Interviewer: A helical phenylalanine sits amid a hydrophobic patch on our target, a bacterial CBS domain-containing protein.

The target reads: MFARDFMDTRFHTLFPQQSIAEAVSAFQKASQREGKKIFGMMVTDGDDRLVGILSMTDILNYVQPKHVAIFGEMEDLDPAEVYRDRLATIRSILVDDIMTTEVVTVRPDTHLMVIAEIMIKKHIRRLPVVADRTVVGIVYVSDVFYRLMSMFSPDMG

The starting minibinder reads: SRFEKMFKNMEKFFEAFKYLKKALKRSEKKGNPENVQKIIKKYFEFKYIFKLLAKLHIIMAEDDDDDDEDGDFKKKILKKLTKKFLDR

Backbone model:
């Protein structure tokens, strides 16, 4: 059983030039359509080539103030003004600016057991399936789990 | 539902693992080396797949913005199964 046998070909994508606000809107729209929370999307160029992945965690980590001690040491600063300035800056930030560009991928002929090992070793929940640089699907960790359970048939009687 | 099917399969894996352990003990007592080798191979294949399932479930559970009570139940059950079989 290979990635092409169980990958999802109805995947959602972003473009590098989209704003973070557009990306959040895309996550919300995709979540509504799928009836589940979508927290990550592949980023593709105009030829459907994979250039990155953006997750909601990436956005949240970028927004979060890195040093609470800096805020405490600068007692004149109004925390609301600091957050307001960061939010204004975030609206100008593009997907390309914060996306993960070193993306682990698999091929359509990558075996289920190999995919499981990759997800475990690299702690990955979503793996793009790429053929000739083109994204052809996505593999979710839940589908790998389900397929392993379904394939295993205890014949001990 | 897919969720119910997953839990039913996990119960089957657990019962199969118990059965394999008993069959191995019986074959060792009888001194049948060919039968022992077959059971050992199946036991290690099952143990390997079960370890993969447990590790994958941990990764799945960490995607938990879940106020979902089903997520808590899954996490609890698999944590118990993982502890039983990964802790030697």
């Amino acid at each position: 059983m290979f990635a092409r046998d169980f990958m999802d070909t109805r995947f959602h994508t972003l473009f590098p030039q989209q704003s973070i606000a557009e990306a959040v809107s895309a996550f919300q729209k995709a979540s509504q359509r799928e009836g589940k929370k979508i927290f990550g999307m592949m980023v593709t160029d105009g030829d459907d080539r994979l250039v990155g992945i953006l997750s909601m965690t990436d956005i949240l980590n970028y927004v979060q103030p890195k040093h609470v001690a800096i805020f405490g040491e600068m007692e004149d600063l109004d925390p609301a003004e600091v957050y307001r300035d960061r939010l204004a800056t975030i609206r100008s930030i593009l997907v390309d600016d914060i996306m993960t560009t070193e993306v682990v991928t698999v091929r359509p002929d990558t075996h289920l057991m190999v995919i499981a090992e990759i997800m475990i070793k690299k702690h990955i929940r979503r793996l793009p399936v790429v053929a000739d640089r083109t994204v052809v699907g996505i593999v979710y960790v839940s589908d790998v789990f389900y397929r392993l359970m379904s394939m295993f048939s205890p014949d001990m009687g | 539902s897919r969720f119910e099917k997953m839990f039913k399969n996990m119960e089957k894996f657990f019962e199969a693992f118990k059965y394999l352990k008993k069959a191995l003990k019986r074959s060792e007592k009888k001194g049948n080396p060919e039968n022992v080798q077959k059971i050992i191979k199946k036991y290690f294949e099952f143990k390997y797949i079960f370890k993969l399932l447990a590790k994958l479930h941990i990764i799945m559970a960490e995607d938990d913005d879940d106020d979902d009570e089903d997520g808590d139940f899954k996490k609890k059950i698999l944590k118990k199964l993982t502890k039983k079989f990964l802790d030697r």

How do they meet?

Designer: The binder's first two helices flank that residue, target F145, and also reach target M113, I120 and F152. All structures and binding effects here are computed rather than measured, and may be mistaken.

Interviewer: What happens with the binder substitutions N9→D, L53→V and M60→I?

Designer: N9 touches target M149, L53 touches target F145, L148 and M149, and M60 touches target V141, S142 and F145. The modelled interface improves, making this mutant the working design. D9 hydrogen-bonds to target Y146, V53 keeps the same partners, and I60 retains only V141. Binder M10 now reaches F145 too. No substitution can be credited alone.

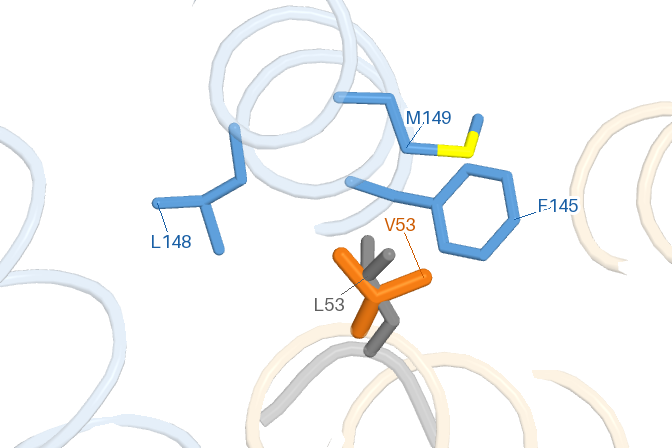
L53→V beside target F145, L148 and M149, with the old side chain gray, the new one orange and target residues blue. Here and below, any dashes link polar atoms that lie close in one sampled model; a bond that most other predictions lack is treated as absent in the text.

Interviewer: And K5→R, M10→E and H57→R?

Designer: K5 grazes target Y146, while M10 and H57 rest on target F145. Predicted binding is weaker. The binder shifts, R5 and E10 make no lasting contact, and D9 loses its hydrogen bond, though R57 stays on F145. Charges probably suit that ring's surroundings poorly.

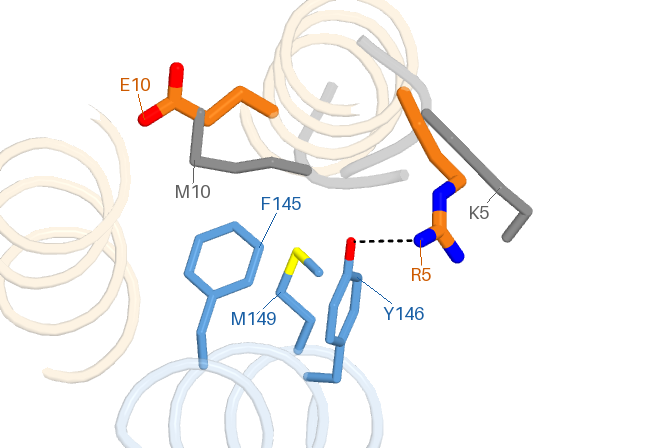
M10→E and K5→R, with target F145, Y146 and M149.

Interviewer: What about K55→N with D65→I?

Designer: K55, in helix 2, lies against target I120, and the loop residue D65 against target F39. This is a predicted loss. Both contacts survive, but removing an acid near the target's arginines may cost something, as may shortening the lysine.

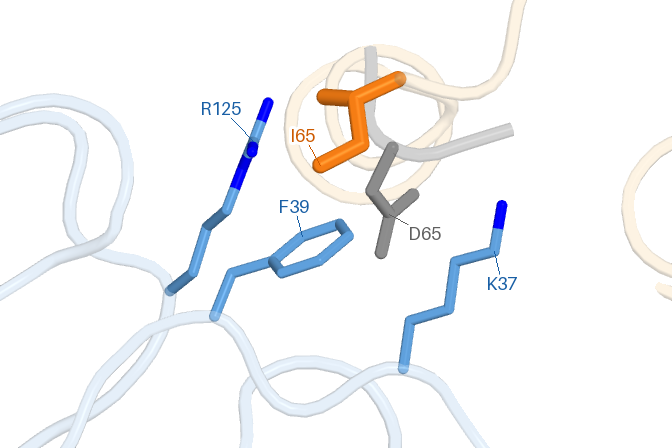
D65→I, with target K37, F39 and R125.

Interviewer: How about H57→L with D65→E?

Designer: The old residues touch target F145 and F39, respectively. Predicted binding is stronger, and both substitutions are kept. L57 offers F145 a nonpolar partner. E65 retains F39 and adds hydrogen bonds to target T57 and a salt bridge with target R126, plausibly through its longer reach.

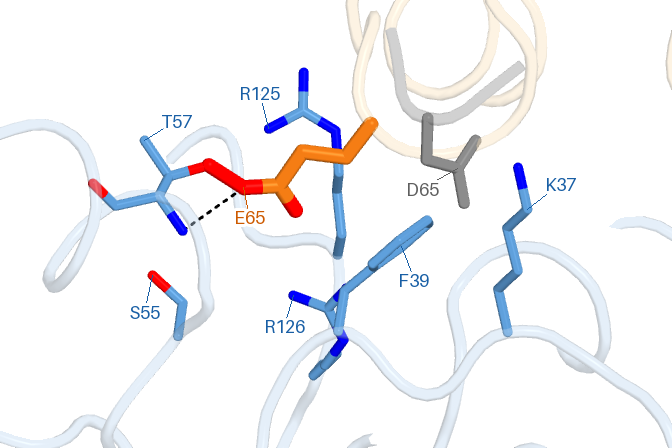
D65→E, with target F39, T57, R125 and R126.

Interviewer: What do L52→M and D67→G do?

Designer: L52, in helix 2, touches target I120, while D67, in the loop, has no stable partner. The score is essentially unchanged, so neither is kept. M52 spreads across target M113, A116, E117 and I120, but its flexibility may offset the wider contact.

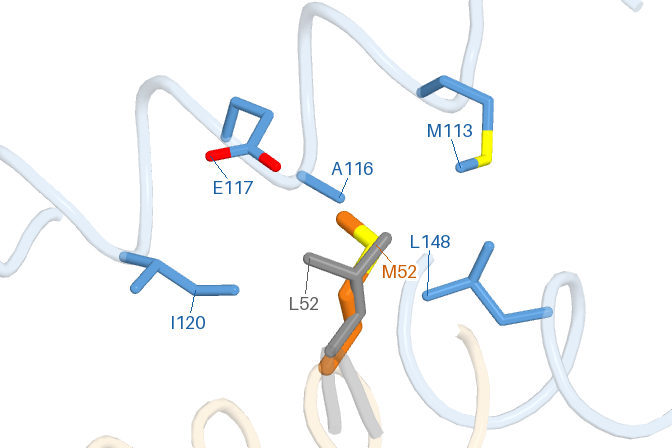
L52→M, with target M113, A116, E117 and I120.

Interviewer: And A16→F with G71→V?

Designer: Neither A16, in helix 1, nor G71, in helix 3, consistently meets the target. The pair is predicted to boost binding and joins the working design. F16 reaches target F152, S153 and M156, and binder K42 also settles on F152. The ring probably extends the hydrophobic interface, although V71, still out of contact, could contribute indirectly.

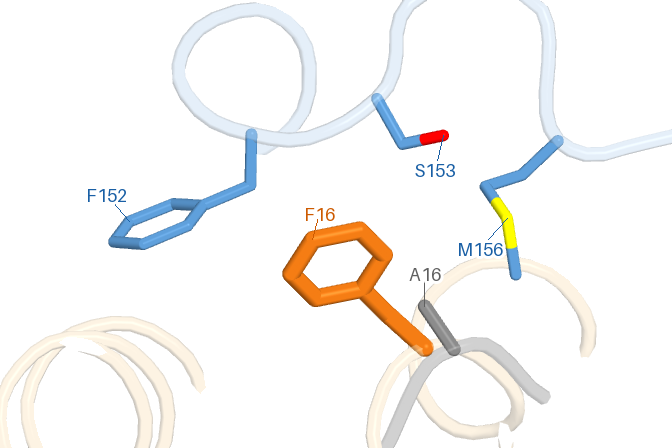
A16→F, with target F152, S153 and M156.

Interviewer: What follows from M10→A, F46→M and L52→M?

Designer: M10 covers target F145, F46 meets target F152, and L52 now touches target M113 and I120. The modelled interface deteriorates. A10 and M46 keep their partners and M52 spreads again, but binder F16 and K42 leave F152, and binder I49 leaves target L148. Smaller side chains at 10 and 46 may loosen the packing.

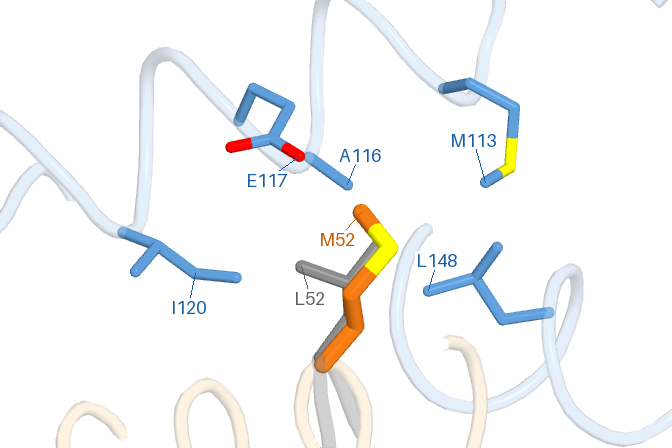
L52→M beside target M113, I120 and L148.

Interviewer: How do K12→Q, S27→A and I49→V fare?

Designer: Only I49, in helix 2, engages the target, at M113, L148 and F152. Predicted binding holds about level, and the working design stands. V49 touches only F152, so the other contacts seem dispensable here.

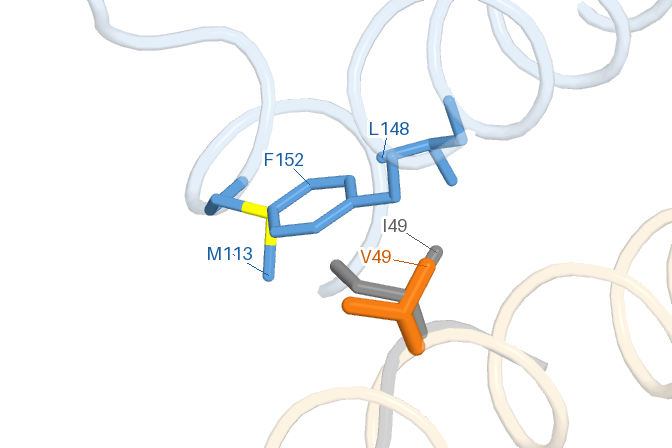
I49→V, with target M113, L148 and F152.

Interviewer: Suppose I49→V comes with M10→A?

Designer: I49 starts with those same partners, and M10 with target F145. This mutant is inferior by the score. A10 still touches F145 and V49 keeps only target F152, which binder F16 and K42 release. Since valine is tolerated in the previous mutant, alanine is the likelier cause.

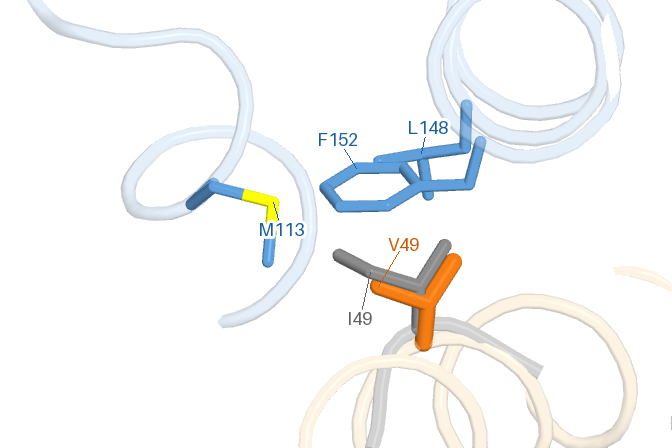
I49→V beside target M113, L148 and F152.

Interviewer: And K25→I, E45→D and I49→V?

Designer: K25 is off the interface, E45 brushes target F152, and I49 spans target M113, L148 and F152. The prediction hardly moves, so nothing carries forward. D45 rests on F152, and this time V49 keeps all the isoleucine's partners. A smaller branched side chain apparently suffices.

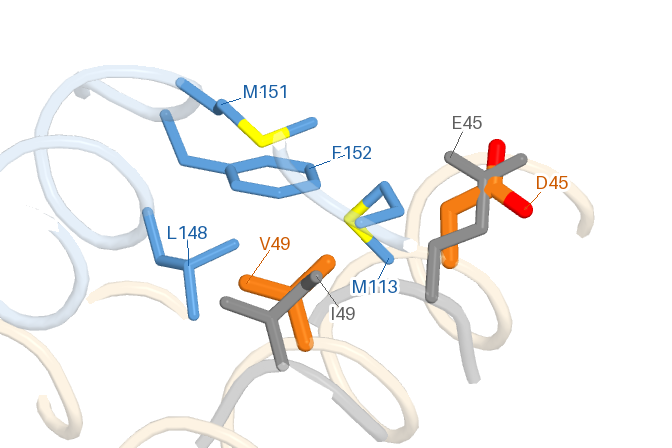
I49→V and E45→D, with target M113, L148, M151 and F152.

Interviewer: What about D9→V, E45→V and I59→W?

Designer: D9 hydrogen-bonds to target Y146, and E45 skims target F152. I59 fits against target I120 and H123, with a backbone hydrogen bond to target R125. The predicted loss is large. The binder cannot be placed reliably, so its new contacts are unknown. Tryptophan may be too bulky, and valine cannot replace aspartate's hydrogen bond, but neither explanation is tested alone.

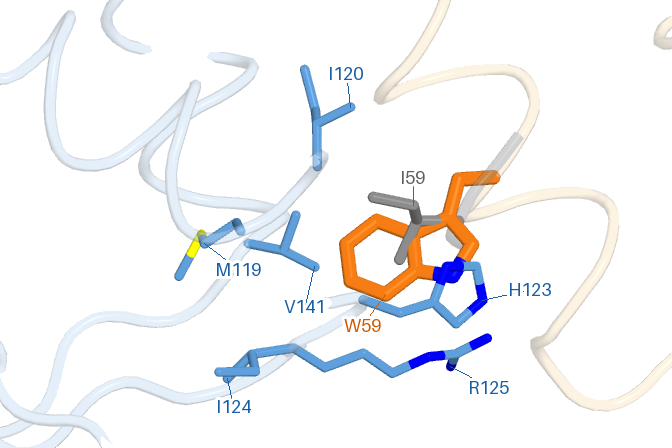
I59→W, with target I120, H123, R125 and V141.

Interviewer: What comes of K42→L with D67→G?

Designer: K42 leans on target F152, while D67 has no regular contact. The mutant scores about the same and is set aside. L42 also meets F152, suggesting that leucine and lysine's hydrocarbon stem do similar work.

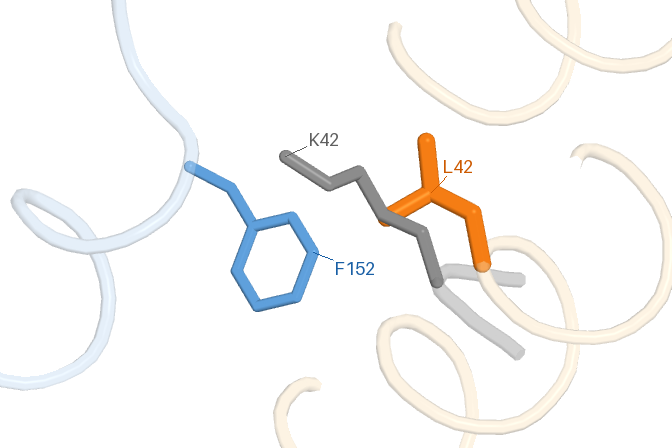
K42→L, with target F152.

Interviewer: And M10→A with L52→M?

Designer: M10 sits on target F145, and L52 on target M113 and I120. The pair is predicted to diminish binding. A10 keeps F145 and M52 adds target A116 and E117, but binder F16 and K42 lose target F152, and binder I49 loses target L148. With M52 tolerated earlier, suspicion again falls on alanine, probably too small to cover F145 well.

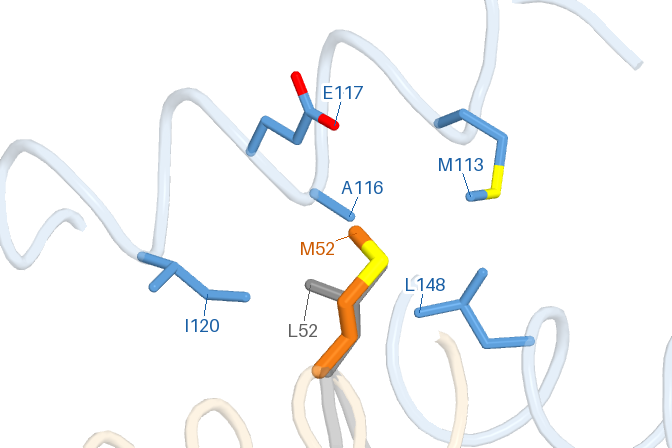
L52→M among target M113, A116, E117 and I120.

Interviewer: How about L52→M with K76→A?

Designer: L52 has those same partners, and K76, in helix 3, has none that persist. There is no clear predicted gain or loss, so the working design stays. M52 spreads as before, and binder F16 and K42 again leave target F152. Losing those contacts therefore cannot by itself explain the M10→A results.

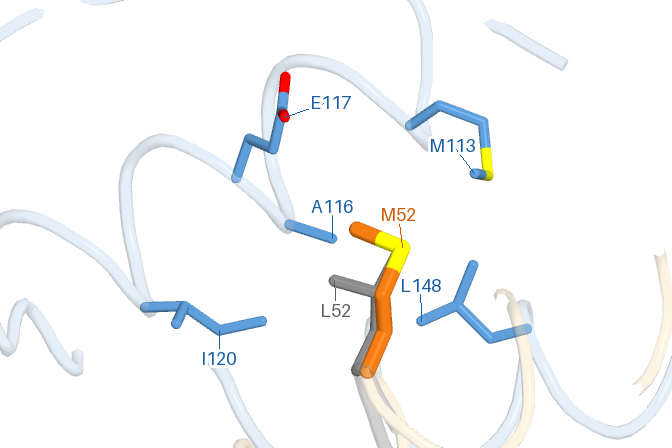
L52→M near target M113, E117, I120 and L148.

Interviewer: What do F16→L and E65→K do?

Designer: F16 touches target F152, S153 and M156, while E65 touches target F39 and pairs with target R126. Predicted binding is much the same, and neither is adopted. L16 retains only F152, and K65 has no settled partner. The contacts do not explain why this costs so little.

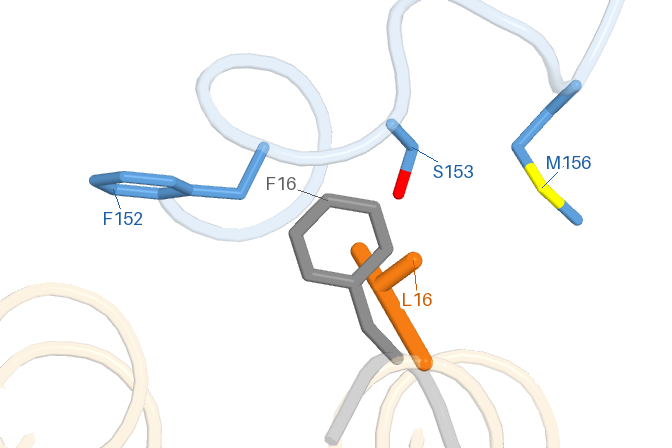
F16→L, with target F152, S153 and M156.

Interviewer: Which design is best overall?

Designer: The one carrying N9→D, A16→F, L53→V, H57→L, M60→I, D65→E and G71→V. It is far superior to the start by the score, and its interface is predicted with confidence.

Its sequence is: SRFEKMFKDMEKFFEFFKYLKKALKRSEKKGNPENVQKIIKKYFEFKYIFKLVAKLLIIIAEDDEDDDEDVDFKKKILKKLTKKFLDR

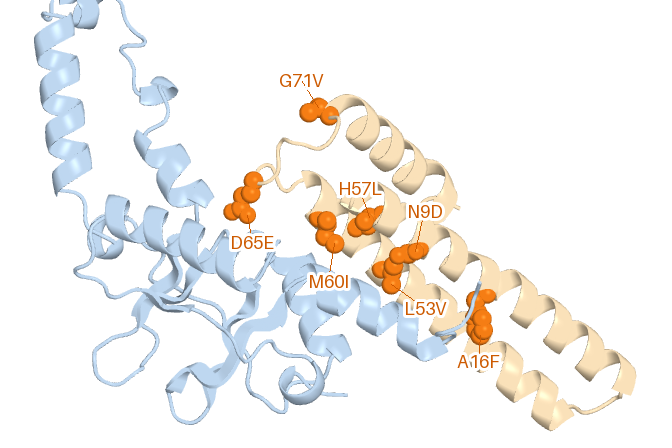
The final complex, with the target pale blue, the binder pale orange and side chains that differ from the start as orange spheres.

Interviewer: So what does this target want from a binder?

Designer: The predictions favor a broad nonpolar face. Binder M6, M10, V53, L56, L57 and I60 surround target F145, binder F13, F16, F46 and I49 cover target F152, and binder L52 and I59 meet target I120. At the edges, they favor a hydrogen-bond acceptor at binder position 9 for target Y146, and perhaps glutamate at 65 for target R126, though a mutant with lysine there scores similarly. Binder positions 16, 42, 49 and 52 tolerate the alternative hydrophobic residues tried.

The predictions argue against shrinking binder M10, placing charges against target F145, and combining a bulky residue at binder position 59 with the loss of D9. Each of those cautions rests on substitutions made in groups.